The starting design is an antibody Fv that sits against a mostly helical face of a DUF503 domain-containing protein from Thermotogota. Every structure and binding effect here is computed, not measured.

Target sequence: MNIGVVNLRVRLFGVRSLKEKRGILRRLMNDLRKKYNISISEVGAHDSKNFFEIGIAMVNTDKAFIEKVFDAIIDYLELYPGMEVEEAEREVW

Starting design: VH: QVQLVQSGAEVKKPGASVKVSCKAFGYTLTSYAIHWVRQAPGQGLEWVGWINPQNGKTNYAQKFQGRVTMTRDTSISTAYMELSRLRSDDTAVYYCARLEHDELALDIWGQGTMVTVSS VL: DIQMTQSPSSVSASVGDRVTIACRASESVGNLLNWYQQRPGKAPQLLIYAASSLQSGVPSRFSGSGSGTDFTLTINSLQPEDFATYYCQQALSRPSTFGGGTKLEIK

H: and L: mark the antibody's heavy and light chains, each numbered sequentially rather than by an antibody scheme; unprefixed residues are the target's. H:Ala33, H:Trp50, H:Leu99 and H:His101 surround Leu79, while the light chain meets Tyr36, Phe65 and Lys68. Salt bridges join H:Lys57 to Glu78, L:Glu27 to Lys68 and L:Arg94 to Asp75. Each variant makes one swap in the parent sequence, the best design so far, and replaces it only by ranking better.

Q: H:Leu104, in CDR-H3, rests against Lys35 and Tyr76. What does tryptophan in its place do?

A: It is predicted to be harmless. The larger ring also reaches Leu79, but hydrogen bonds from H:Gln54 to Gly82 and H:Asp102 to Lys35 disappear, perhaps offsetting the gain.

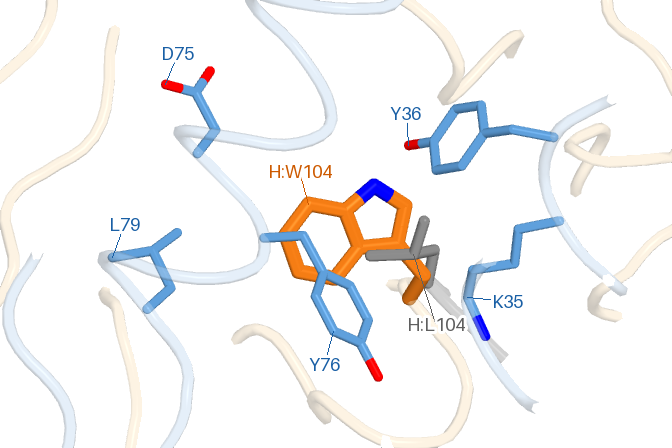
Tryptophan (orange) in place of H:Leu104 (gray), with target residues including Lys35, Tyr76 and Leu79 (blue). These views use one predicted model apiece and draw its polar contacts as dashes; only those that persist from model to model count as bonds in the text.

Q: H:His101 touches Tyr76, Leu79 and Tyr80 and hydrogen-bonds to the Tyr76 backbone. How does valine fare in its place?

A: The variant ranks about the same. Valine keeps the packing without the hydrogen bond, suggesting that this bond is dispensable.

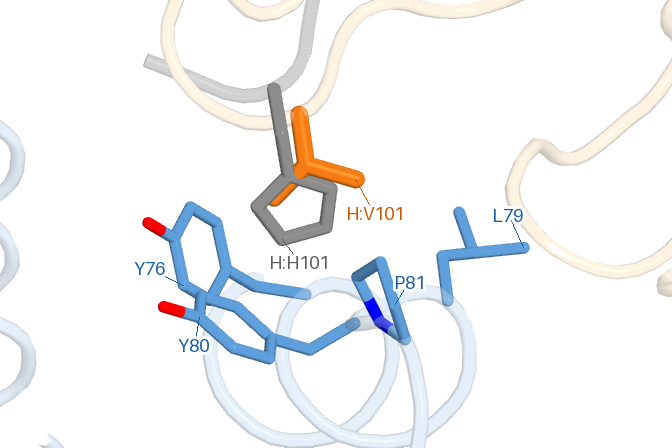
Valine in place of H:His101, beside Tyr76, Leu79 and Tyr80.

Q: What about glycine in place of H:Ser31, a CDR-H1 residue that grazes Pro81?

A: The score hardly moves. Glycine grazes Pro81 too, and although H:His101 loses its packing with Tyr76 and Tyr80, no net cost shows.

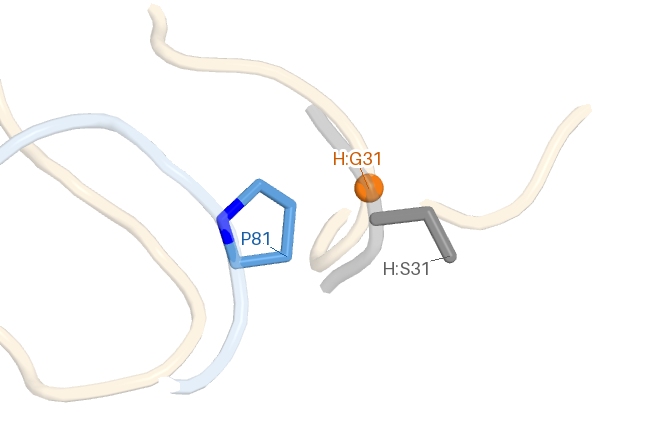
Glycine in place of H:Ser31, near Pro81.

Q: H:Ala33 lies against Leu79. What happens with leucine in its place?

A: The variant ranks worse. Leucine still meets Leu79, but H:Gln54 loses its hydrogen bond to Gly82. The extra bulk may disturb an already snug fit.

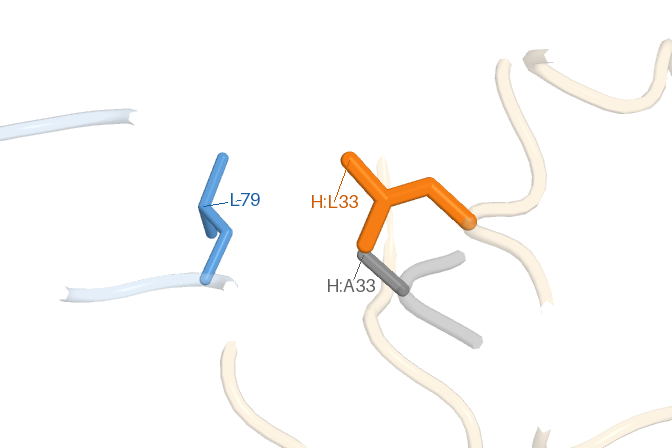
Leucine in place of H:Ala33, beside Leu79.

Q: In CDR-L1, L:Ser28 leans on Phe65. What does glycine in its place do?

A: It is predicted to be helpful and enters the parent sequence. Glycine only brushes Phe65; elsewhere, H:Asn52 gains contact with Leu79, L:Glu27 nears the like-charged Asp62, and H:Gln54 loses its bond to Gly82. These contacts do not clearly explain the gain.

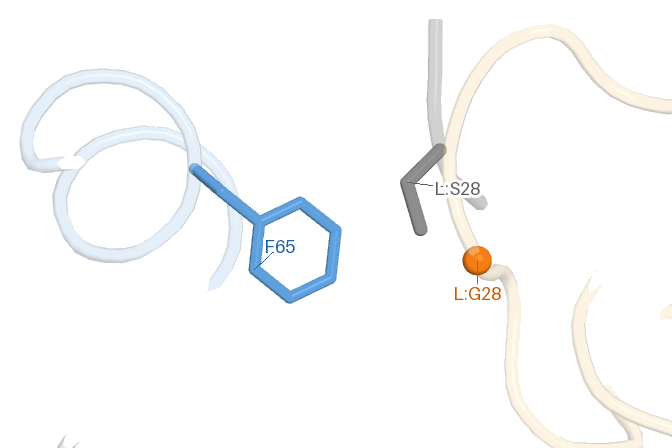
Glycine in place of L:Ser28, near Phe65.

Q: H:Leu99, in CDR-H3, now has only glancing contact with Leu79. How does valine fare in its place?

A: It ranks far worse, and the antibody can no longer be placed reliably on the target. So faint a contact cannot explain this; leucine may support the loop's shape in a way the shorter, beta-branched valine cannot.

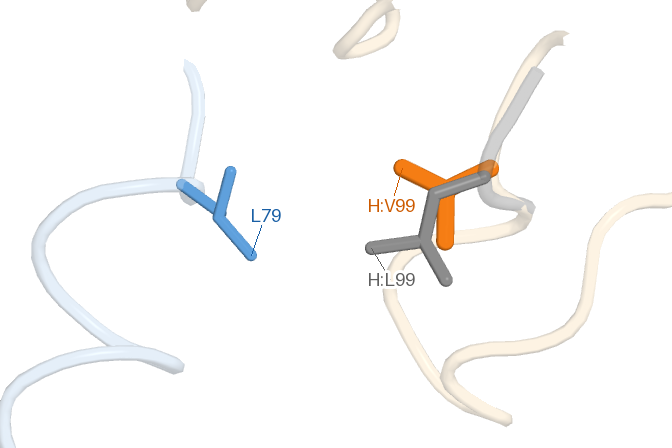
Valine in place of H:Leu99, with Leu79.

Q: What about asparagine in place of L:Ser93, which meets Lys68 from CDR-L3?

A: This variant is inferior by the score. Asparagine keeps the contact and adds a hydrogen bond to the Lys68 backbone, but L:Leu32 parts from Lys35. Accommodating the amide may cost more than the bond returns.

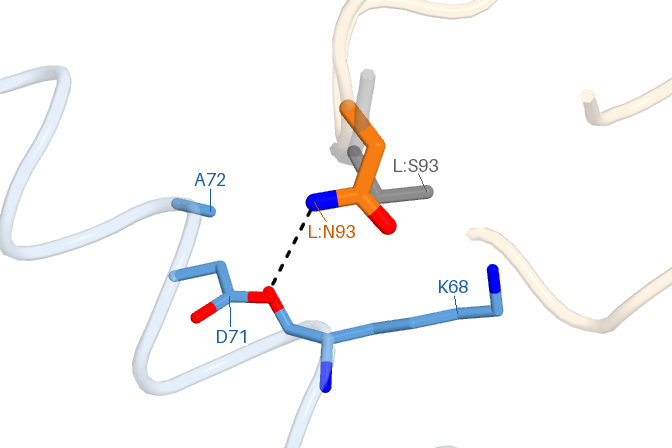
Asparagine in place of L:Ser93, near Lys68, Asp71 and Ala72.

Q: H:Gln54, in CDR-H2, just skims Gly82 in the parent sequence. What does aspartate in its place do?

A: The swap is predicted to be harmful. Contact stays marginal, so the cause is uncertain; a negative charge may sit poorly near this target loop's backbone carbonyls.

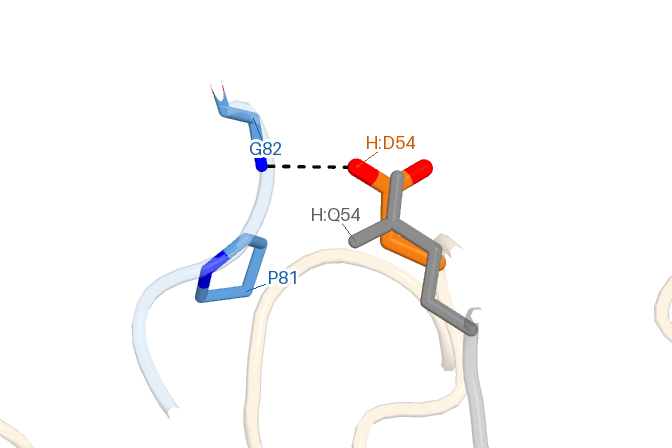
Aspartate in place of H:Gln54, near Pro81 and Gly82.

Q: H:Lys57 lies along Glu78 and forms a salt bridge with it. What follows from leucine in its place?

A: The design ranks worse. Leucine touches Glu78 but cannot pair with its charge, a likely reason for the drop. H:His101 also loses its hold on Tyr76, and H:Asn52 on Leu79, though H:Gln54 regains its hydrogen bond.

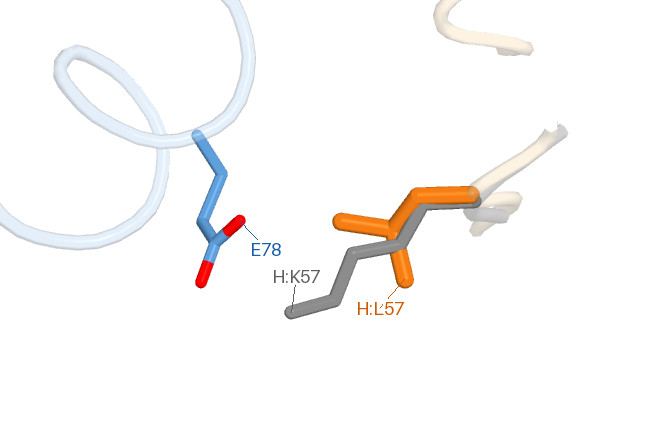
Leucine in place of H:Lys57, beside Glu78.

Q: H:Asn52 hydrogen-bonds to the Glu78 backbone and touches Leu79. How does valine do in its place?

A: It comes out about level. The bond goes, but valine still meets Leu79, which gains H:Leu99 as a packing partner and loses H:Ala33. Nonpolar contact seems sufficient here.

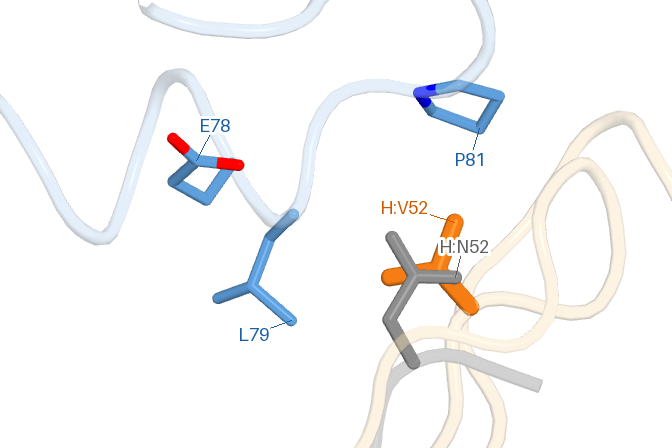
Valine in place of H:Asn52, near Glu78, Leu79 and Pro81.

Q: What about leucine in place of L:Gly30, a CDR-L1 residue with no lasting target contact?

A: The variant is superior by the score and becomes the parent sequence. Leucine settles against Tyr36 and Phe65, probably burying aromatic surface that glycine leaves uncovered. L:Glu27 also no longer sits close to Asp62.

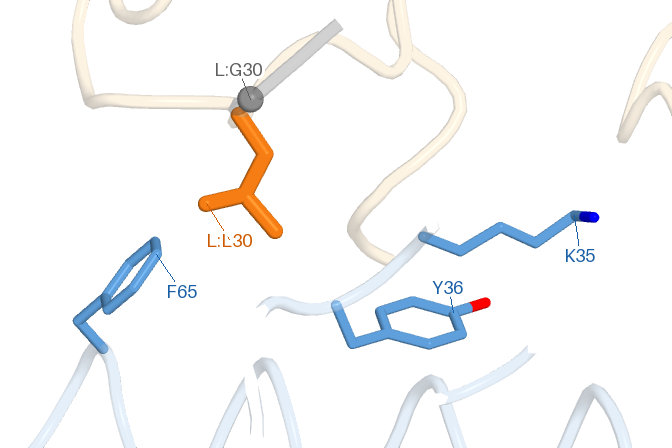
Leucine in place of L:Gly30, with Lys35, Tyr36 and Phe65.

Q: L:Arg94, in CDR-L3, rests against Asp75 and pairs with its charge. What does serine in its place do?

A: The swap is predicted to be harmless. Serine scarcely reaches Asp75, so the salt bridge apparently adds little, perhaps because water serves these charges about as well.

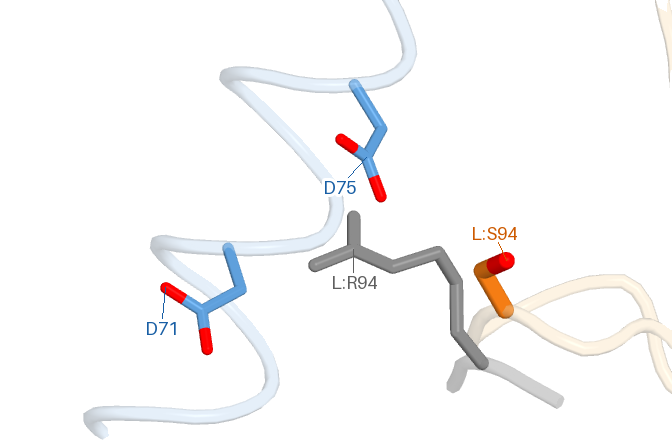
Serine in place of L:Arg94, near Asp71 and Asp75.

Q: L:Gly28 only brushes Phe65. What happens with the original serine in its place?

A: The ranking is essentially unchanged, so glycine stays. Serine restores the fuller contact with Phe65. Glycine's earlier advantage may depend on context, fading once L:Leu30 covers the same ring.

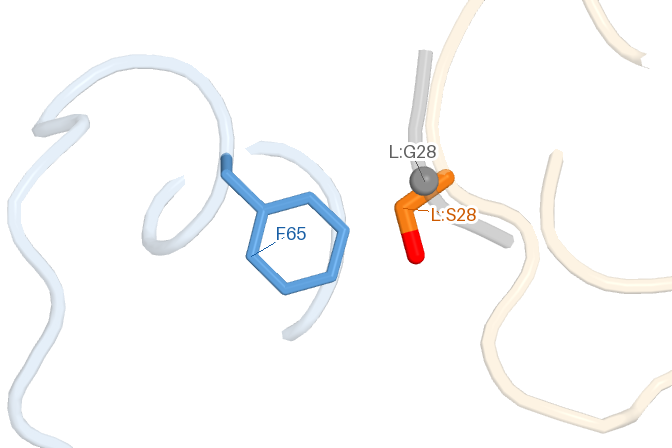
Serine in place of L:Gly28, beside Phe65.

Q: How does aspartate fare in place of L:Arg94, the salt-bridge partner of Asp75?

A: It ranks worse. Negative charges now face each other, H:His101 loses a hydrogen bond to the Leu79 backbone, and L:Leu32 leaves Lys35. Since serine is tolerated, repulsion is a likelier cause than the missing bridge.

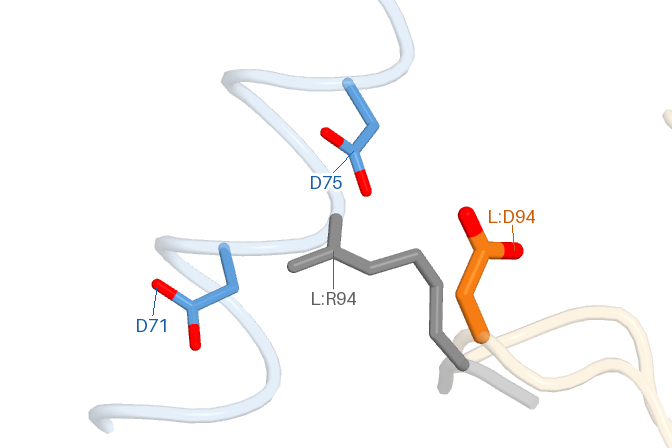
Aspartate in place of L:Arg94, near Asp71 and Asp75.

Q: L:Glu27, in CDR-L1, forms a salt bridge with Lys68. What comes of tyrosine in its place?

A: The two designs score about alike. Tyrosine lies against Phe65 and Lys68 and hydrogen-bonds to Asp62 and the Phe65 backbone, apparently an even trade for the bridge.

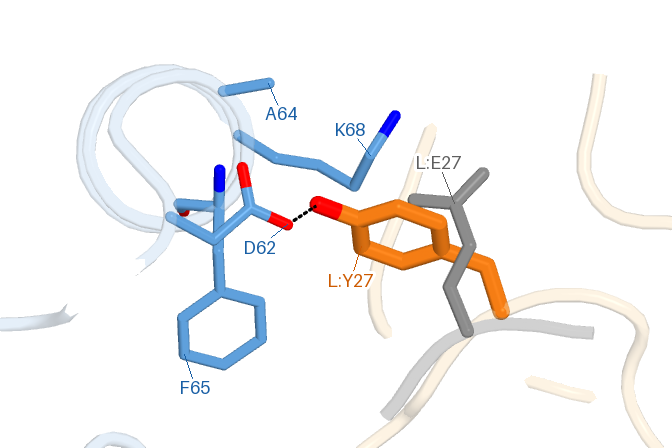
Tyrosine in place of L:Glu27, with Asp62, Phe65 and Lys68.

Q: What about threonine in place of L:Ser93, which sits against Lys68?

A: It is predicted to be harmless. Threonine keeps that contact, and its extra methyl seems to fit, although H:Lys57 loses its packing against Glu78.

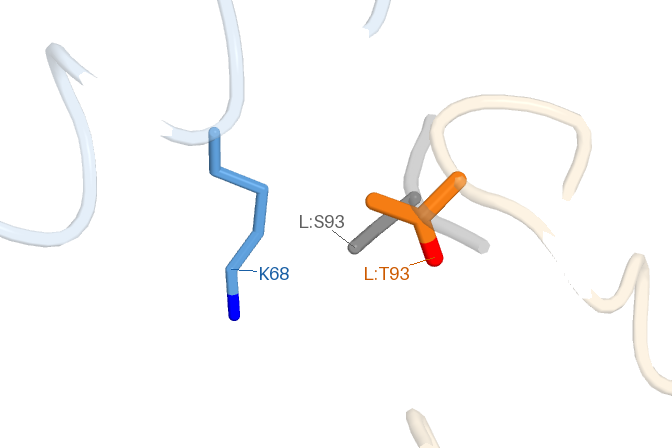
Threonine in place of L:Ser93, beside Lys68.

Q: In the current parent sequence, H:Gln54 hydrogen-bonds to the Gly82 backbone. What does asparagine in its place do?

A: It makes no clear difference to the ranking. The shorter amide loses steady contact with the target, and H:His101 loses its bond to Leu79. Asparagine is about aspartate's size, hinting that charge lies behind the earlier penalty, though the parent sequences differ.

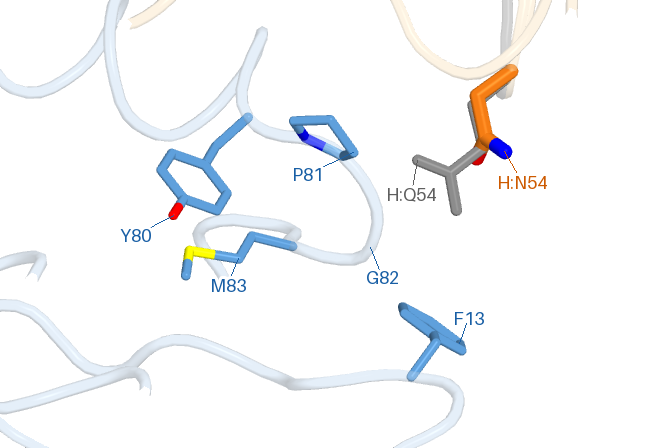
Asparagine in place of H:Gln54, with Phe13, Pro81 and Gly82.

Q: And glycine in place of L:Ser93, whose side chain meets Lys68?

A: This variant ranks level with the parent sequence. Contact with Lys68 fades and L:Arg94 packs less against Asp75, while L:Leu92 reaches Val69, possibly compensating.

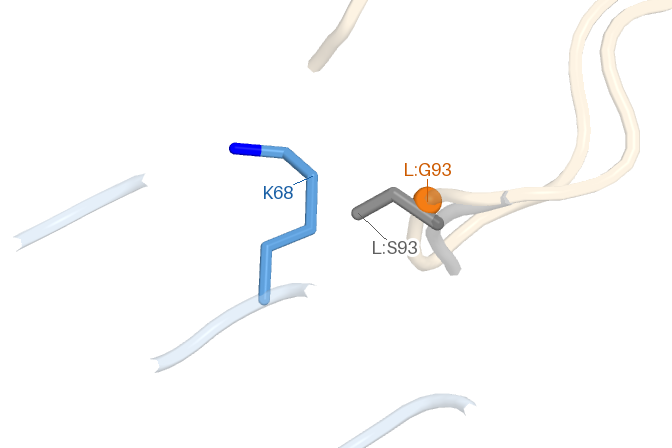
Glycine in place of L:Ser93, near Lys68.

The best design overall carries glycine in place of L:Ser28 and leucine in place of L:Gly30. It ranks far better than the start, and its interface is predicted with confidence.

Final design: VH: QVQLVQSGAEVKKPGASVKVSCKAFGYTLTSYAIHWVRQAPGQGLEWVGWINPQNGKTNYAQKFQGRVTMTRDTSISTAYMELSRLRSDDTAVYYCARLEHDELALDIWGQGTMVTVSS VL: DIQMTQSPSSVSASVGDRVTIACRASEGVLNLLNWYQQRPGKAPQLLIYAASSLQSGVPSRFSGSGSGTDFTLTINSLQPEDFATYYCQQALSRPSTFGGGTKLEIK

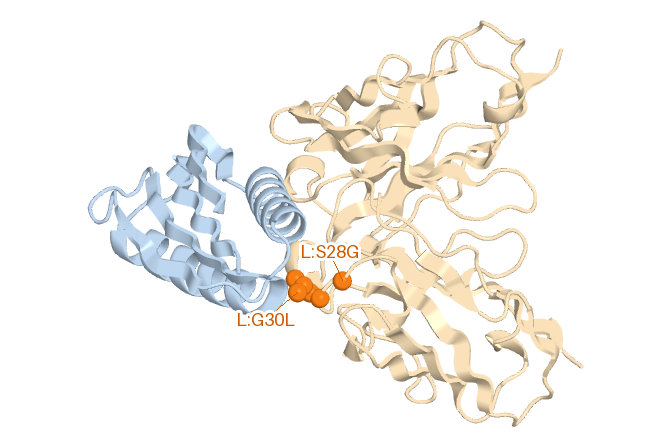
The final complex, with the target pale blue, the antibody pale orange and the changed positions as orange spheres.

For this target, the predictions favor nonpolar cover over two patches. At Tyr36 and Phe65, they favor leucine at L:30, alongside L:Leu32 and L:Leu92; with it present, either glycine or serine serves at L:28. Around Tyr76 and Leu79, they favor a small residue at H:33 and, above all, leucine over valine at H:99. H:Trp50 also lines this patch but is untested, while H:52, H:101 and H:104 accept nonpolar substitutes that keep the packing.

Among the charges, the predictions favor keeping lysine at H:57 opposite Glu78, whereas the salt bridges at L:27 and L:94 can each be replaced. They disfavor aspartate at L:94 or H:54, and asparagine at L:93, where serine, threonine and glycine all fit. An added hydrogen bond alone is a poor guide to predicted binding on this surface.